Designing a minibinder for an Alicyclobacillus thioesterase

Target, a thioesterase from Alicyclobacillus: MTTKTQIEILVRSTEIDVNGHVNNAKYLEYLEWGREDWYEQLGLDYQTLKDMDIVTVVAHISADYKAEAIQNDRLRIITWLDSVRNTSMTMKQTINNQHDVVVLEATVVIVTVSASSHEKIRVPDQIRSLV

Starting minibinder: MEEKIKKKIIEFKKKHGIEVDEERAKADEELLIYSFKNPGDEELVALIAEIFNPIISGMDKVEFYVDPEANKAFVEIKFYKNGKEVDKLRIDFN

In silico complex, binder last:
């Protein structure tokens, strides 16, 4: 079963560029927060993973900017696991506004590595069992 | 390889018509090196995106490639406009 999580961000004036829209770079930070929440809801926050000698490293992100967001928009960052390989996994993320318009689509490839040796390791069963 | 990343930040921003405070670029370099060496919170990409925000803001799509291997440690960013790659930036951490 694929676990899909969501966080909501209220766009504030400090996130707006000179054109009156959310900076494209800012969306990547929102995506990172969405993945952080995804891990936390699984009980696999940063410290838990590190105690297991596991760190997650982003190997690839592709971000497609589909629409703009403005101040006071409520953005939902939706995160889910798409597939798992031996030492990597693919997550998909979208950012939608309060009208269900897709603002951004992303594909993220994450590699699991040993915190101590830095070698690639098998994706933990807690994640692998979700697909 | 002191200040190599700082110089890369300055050069790429200048290429895109952006003035750079040297002290800010040095601080950005230090944050990038720290984040690269401490990868477990997946924030390196977001940090790079923030540093190069004015350039990313003009794009339809961006791709980040991260090679975590110690002897080939780098990040590569591809910038797309109208479905076409228009620029590329590589930052080496070795």
């Amino acid at each position: 079963m694929t676990t899909k999580t969501q966080i909501e961000i209220l766009v504030r004036s400090t996130e707006i560029d000179v054109n009156g829209h959310v900076n494209n770079a800012k969306y990547l930070e929102y995506l990172e927060w969405g993945r952080e929440d995804w891990y936390e809801q699984l009980g696999l926050d940063y410290q838990t993973l590190k105690d297991m000698d596991i760190v997650t490293v982003v190997a690839h992100i592709s971000a497609d900017y589909k629409a703009e967001a403005i101040q006071n928009d409520r953005l939902r960052i939706i995160t889910w696991l798409d597939s798992v390989r031996n030492t990597s996994m693919t997550m998909k993320q979208t950012i939608n506004n309060q009208h269900d318009v897709v603002v951004l689509e992303a594909t993220v490839v994450i590699v699991t590595v040993s915190a101590s040796s830095h070698e690639k390791i098998r994706v933990p069963d807690q994640i692998r069992s979700l697909v | 390889m002191e200040e190599k990343i700082k110089k890369k930040i300055i050069e790429f921003k200048k290429k895109h018509g952006i003035e750079v405070d040297e002290e800010r670029a040095k601080a950005d370099e230090e944050l990038l090196i720290y984040s690269f060496k401490n990868p477990g919170d997946e924030e390196l990409v977001a940090l790079i995106a923030e540093i190069f925000n004015p350039i990313i803001s003009g794009m339809d799509k961006v791709e980040f490639y991260v090679d975590p291997e110690a002897n080939k440690a780098f990040v590569e960013i591809k910038f797309y406009k109208n479905g076409k790659e228009v620029d590329k930036l590589r930052i080496d951490f070795n």

All structures and binding effects described here are computed predictions, not experimental measurements.

1. Q: What do I56→Q and E63→L do to the starting design, our initial baseline? A: The mutant ranks far lower. Binder I56, in helix 3, rests against target N24 and A25, while binder E63, in strand 1, lies against target S62. With both replaced, no reliable pose emerges. Putting a polar group in a hydrophobic packing position may be costly, but either substitution could be responsible.

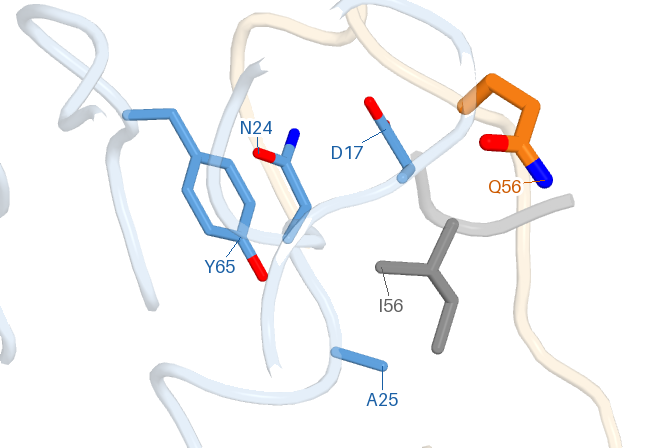
I56→Q laid onto the earlier design's pose, with the old side chain in gray, the new one in orange and target D17, N24, A25 and Y65 in blue. Only one of the repeated predictions is pictured each time, with dashes for its possible hydrogen bonds; the text follows the consensus of the predictions, so the two can differ.

2. Q: How does E42→L, in the loop before helix 3, fare? A: It ranks about the same, so the baseline stays. Leucine gives up the glutamate's salt bridge to target R35 and hydrogen bonds to target Y39 and T56, and finds no stable contact. New interactions may compensate: binder N53 hydrogen-bonds to target N23, and binder E69 pairs with target K120.

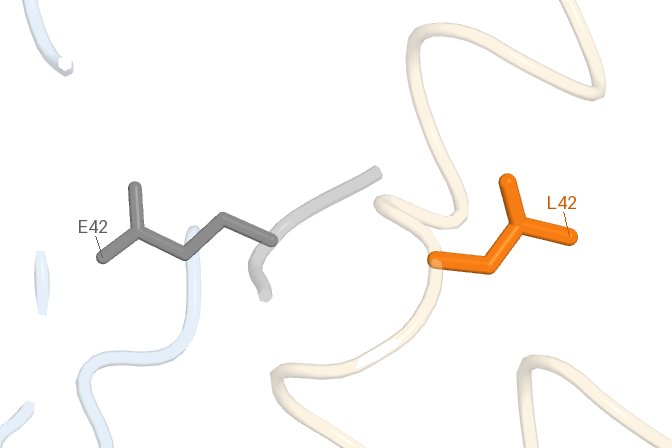
E42→L, with the old binder laid onto the new pose and no target residue close enough to draw.

3. Q: What about F64→Y in strand 1? A: Predicted affinity increases, and this mutant becomes the baseline. Tyrosine keeps the packing on target L28 and the backbone hydrogen bond to target I61, and now also packs against I61. Elsewhere, binder N53 gains a hydrogen bond to target D17, while binder V45 and M59 lose contacts. The slightly longer side chain may fill this hydrophobic patch more fully.

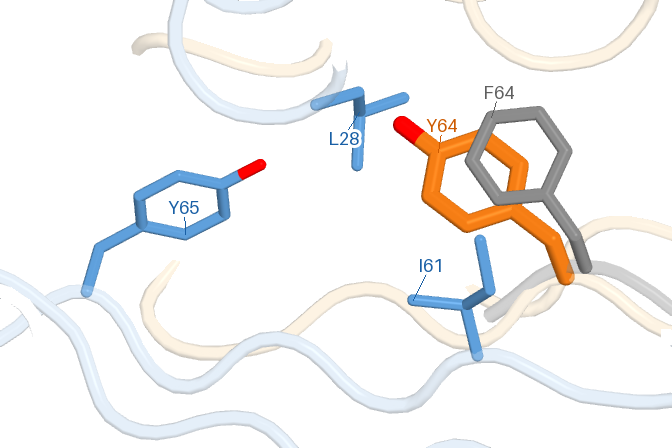
F64→Y beside target L28, I61 and Y65.

4. Q: What happens with E42→Y and Y64→L together? A: The mutant ranks worse and is dropped. Binder Y42 loses the salt bridge to target R35, and binder L64 holds target I61 but no longer reaches L28. The pose shifts, and binder N53 loses contacts with target D17, N23 and N24. Leucine may be too short to span the patch, though the two substitutions cannot be separated.

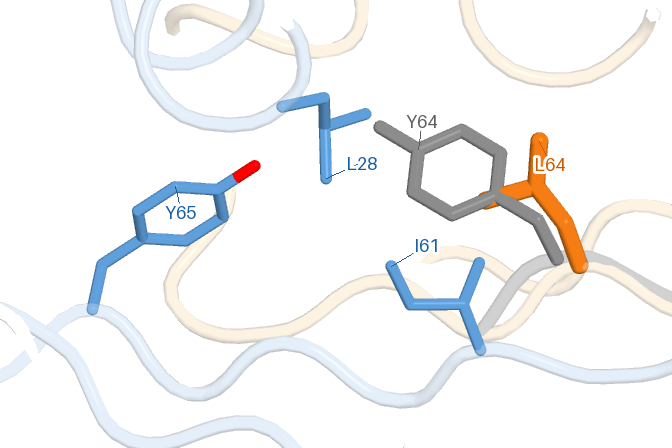
Y64→L beside target L28, I61 and Y65.

5. Q: How does strand 1 respond to V62→Y? A: Predicted affinity decreases sharply, and valine stays. Tyrosine retains the backbone pairing with target A63 and the packing on target Y65, and additionally reaches target L28. However, the pose moves and binder E42 loses its salt bridge to target R35. The ring probably needs more room than the original pose allows.

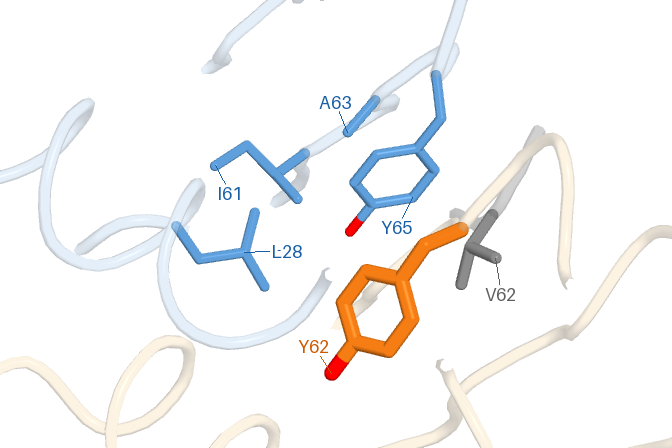
V62→Y among target L28, I61, A63 and Y65.

6. Q: What is the effect of E50→L in helix 3? A: The ranking holds steady, and the baseline is kept. Binder E50 only grazes target N23 and A25, whereas leucine packs against A25. This position seems too peripheral for the added hydrophobic contact to count for much.

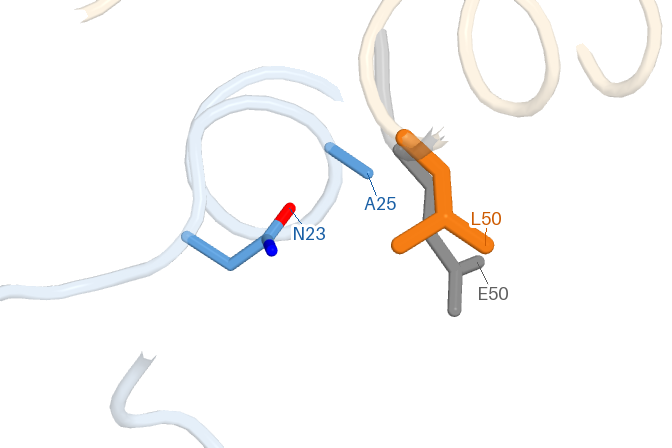
E50→L near target N23 and A25.

7. Q: And D60→Y, at the beginning of strand 1? A: It ranks far worse and is discarded. Binder D60 pairs through its backbone with target Y65, but the mutant has no dependable pose. Tyrosine has the same backbone groups, so that contact alone does not explain the result. Aspartate may help shape the turn into the strand.

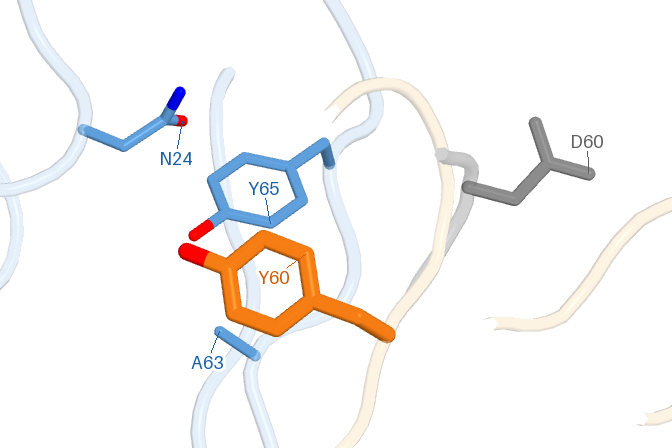
D60→Y laid onto the earlier design's pose, near target N24, A63 and Y65.

8. Q: What comes of combining I18→V with A46→I? A: This mutant ranks higher, and both substitutions enter the baseline. In helix 3, binder A46 hardly reaches target A25, L28 and E29, whereas isoleucine packs against them all. Binder position 18, in a loop, has no lasting target contact with either side chain. Filling the gap between the helices is the likelier explanation, although neither substitution is tested alone.

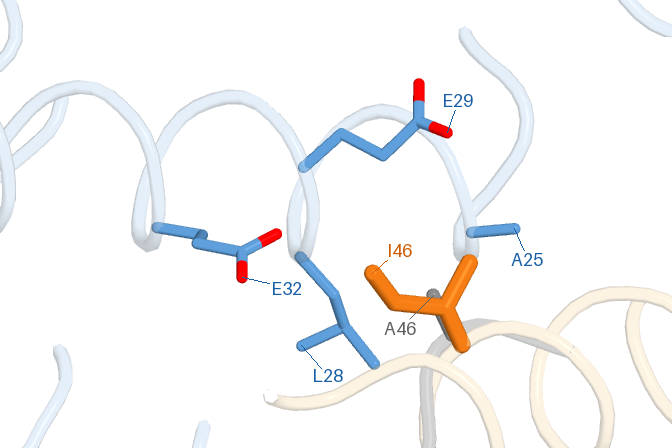
A46→I facing target A25, L28, E29 and E32.

9. Q: What does V45→L do next door? A: The ranking is essentially unchanged, so valine remains. Binder V45 just brushes target L28 and I61, and the longer leucine packs on I61. With binder Y64 already covering that residue, further packing may add little.

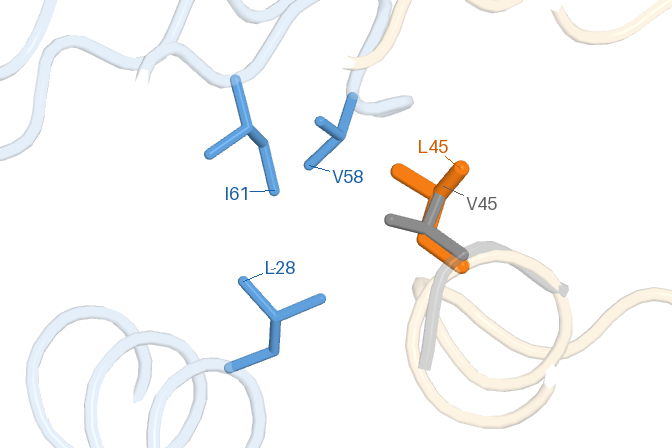
V45→L near target L28, V58 and I61.

10. Q: How do E50→K and Y64→F fare as a pair? A: Predicted affinity decreases, and neither is kept. Binder K50 packs on target A25 and forms a salt bridge with target E29, while binder F64 keeps the tyrosine's contacts with target L28 and I61. These contacts do not explain the decline. Mutant 3 points toward the reversal at position 64, but lysine may contribute too.

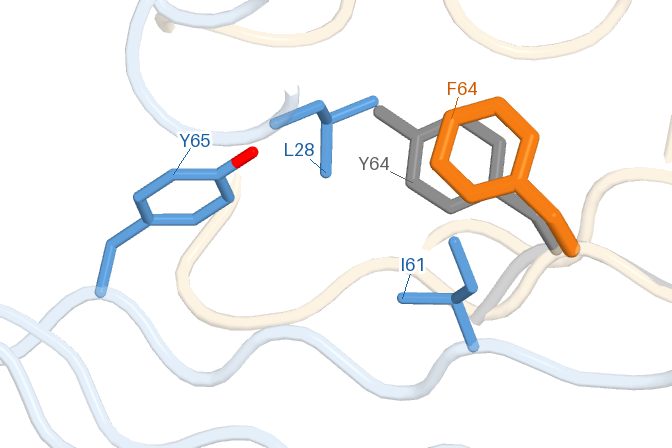
Y64→F beside target L28, I61 and Y65.

11. Q: What if E42→Y is paired with Y65→Q in strand 1? A: The pair ranks lower and is set aside. Binder Y42 again loses the salt bridge to target R35, along with packing on target E32 and V58. Binder Q65 hydrogen-bonds to target H60 and the backbone of A59, but lacks the ring's packing on H60. Both mutants containing Y42 rank lower, which casts suspicion on it without isolating it.

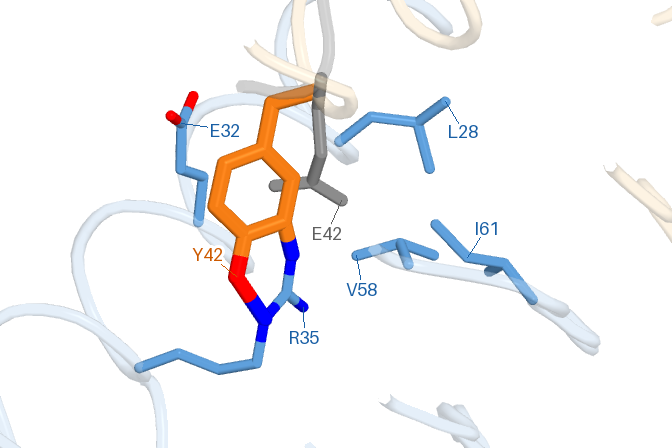
E42→Y near target L28, E32, R35, V58 and I61.

12. Q: What do D41→P and V45→L do together? A: They rank level with the baseline, which stays. Binder D41, in the loop before helix 3, sits near the like charges of target E32 and E36. Proline removes that charge and still packs on E32, while binder L45 again packs on target I61. The repulsion appears mild, perhaps because water screens it.

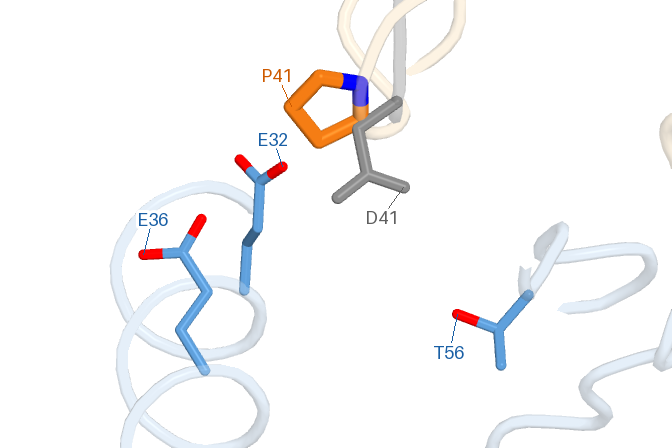
D41→P near target E32, E36 and T56.

13. Q: What follows from F52→S in helix 3? A: The mutant ranks far lower, so phenylalanine stays. Neither side chain makes a sustained target contact, yet neighboring binder N53 loses its hydrogen bonds to target D17 and N24 and its packing on N23. F52 plausibly supports the binder's own core, holding the helix where N53 can reach its partners.

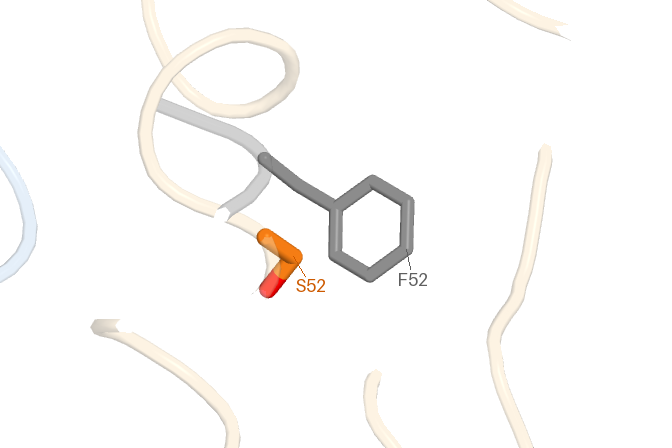
F52→S, with no target residue close enough to draw.

14. Q: How about D41→K with Y65→N? A: Predicted affinity is about the same, and the baseline stands. Lysine could in principle pair with target E32 or E36, but binder K41 settles on neither. Binder N65 preserves the hydrogen bond to target H60 without the ring's packing, suggesting that an aromatic is optional here.

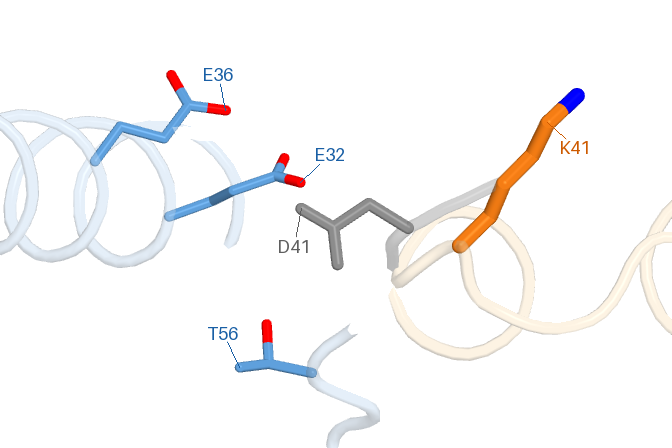
D41→K near target E32, E36 and T56.

15. Q: What does G58→R do at the end of helix 3? A: It makes no real difference to the ranking and is not adopted. Neither glycine nor arginine engages the target consistently, so the added bulk and charge probably face solvent.

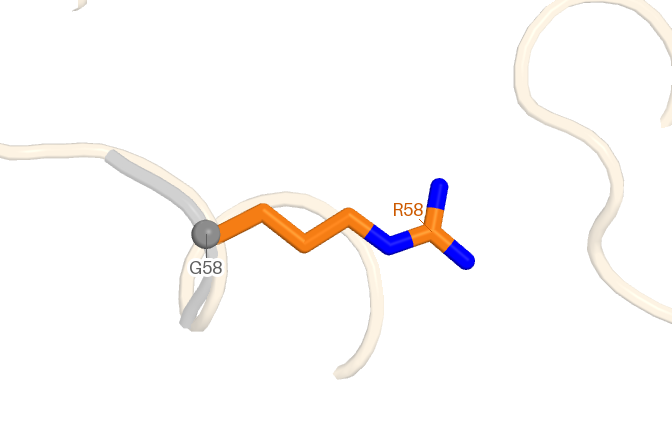
G58→R, with no target residue close enough to draw.

16. Q: How does strand 1 take Y65→M and V66→I? A: The mutant ranks alongside the baseline, which is retained. Binder M65 loses the hydrogen bond to target H60 and only skims its surface. Binder I66 keeps the packing and backbone pairing with target A59 and extends to V58. The effects may cancel, or both may be small.

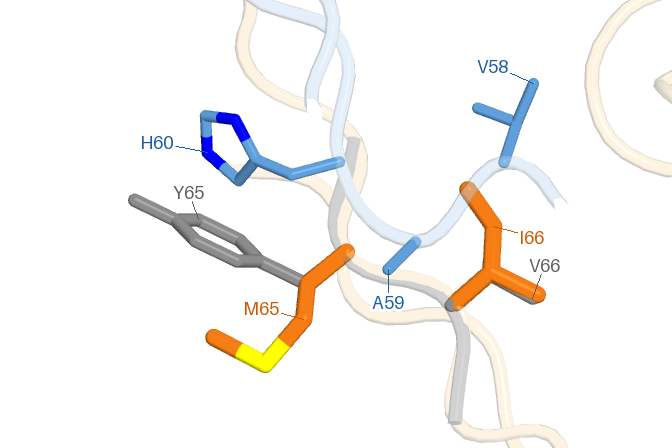
Y65→M and V66→I along target V58, A59 and H60.

17. Q: What results from E42→D plus E50→Y? A: The ranking stays much as it was, and so does the baseline. The shorter binder D42 retains the salt bridge to target R35 but loses packing on V58. Binder Y50 lies against target N23, A25 and E29 and hydrogen-bonds to E29. Once more, added contacts at position 50 come with no net gain.

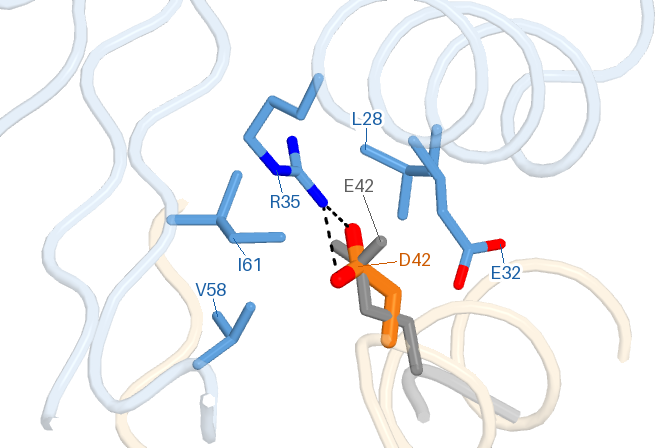
E42→D near target L28, E32, R35, V58 and I61.

18. Q: What happens with N53→Y and Y65→H? A: Predicted affinity decreases steeply, and both are rejected. Binder N53 hydrogen-bonds to target D17 and N24 and packs on N23, whereas tyrosine makes only glancing contact. Binder S57 also loses its hydrogen bond to target N24, and binder H65 loses the one to target H60. Since mutant 16 tolerates that latter loss, disruption around position 53 is the likelier cause.

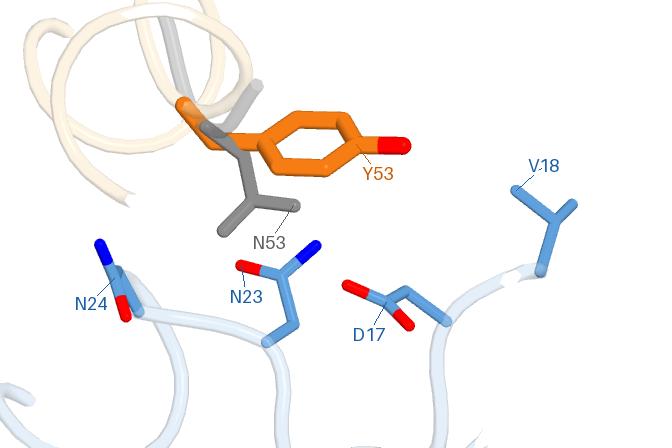
N53→Y near target D17, V18, N23 and N24.

19. Q: What is the effect of I77→V in strand 2? A: The mutant ranks about equally, leaving the baseline in place. Neither residue has a persistent target contact, and the binder's fold apparently tolerates a slightly smaller branched side chain.

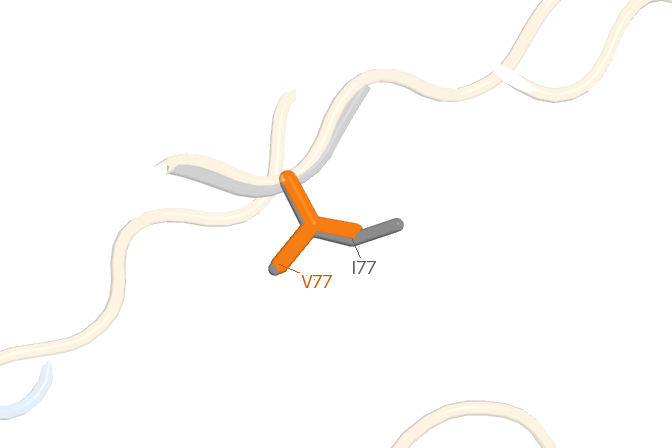
I77→V, with no target residue close enough to draw.

The best design overall is mutant 8, carrying I18→V, A46→I and F64→Y. It ranks far better than the starting design, and its interface is predicted with confidence.

Final sequence: MEEKIKKKIIEFKKKHGVEVDEERAKADEELLIYSFKNPGDEELVILIAEIFNPIISGMDKVEYYVDPEANKAFVEIKFYKNGKEVDKLRIDFN

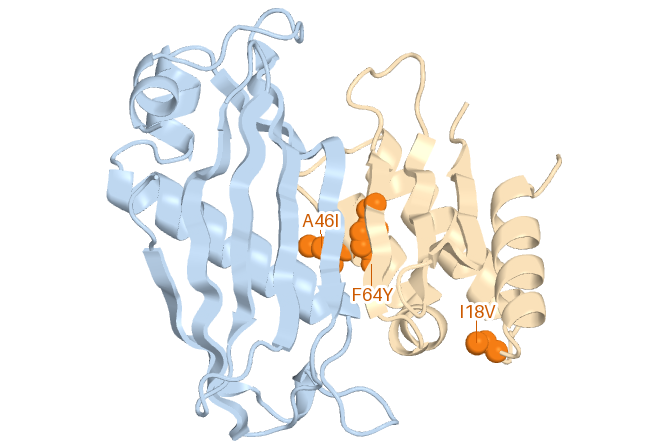
The whole final complex, with the target in pale blue, the binder in pale orange and side chains that differ from the start as orange spheres.

What does this target want from a binder? The predictions favor a strand and a helix working together. Binder positions 60, 62, 64 and 66 pair through their backbones with target Y65, A63, I61 and A59, respectively. Along that strand, the preferred side chains are aspartate at 60, a compact valine at 62 and tyrosine at 64, covering target L28 and I61. Valine or isoleucine appears acceptable at 66.

On binder helix 3, the predictions favor hydrophobic packing against target A25 and L28, supplied by I46 and A49, with I56 resting on target N24 and Y65. Small polar side chains suit the adjoining site, where binder N53 hydrogen-bonds to target D17 and N24, and binder S57 to N24. Binder F52 is worth preserving, probably for structural support. An acid at binder position 42 pairs with target R35, although the starting design tolerates leucine there.

The predictions argue against tyrosine at binder positions 60 and 62 and, less certainly, at 42 and 53. They also disfavor serine at 52 and the combination of I56→Q with E63→L. Binder positions 41, 45, 50, 58, 65 and 77 accept some variation, but none of the substitutions tried there yields a predicted gain.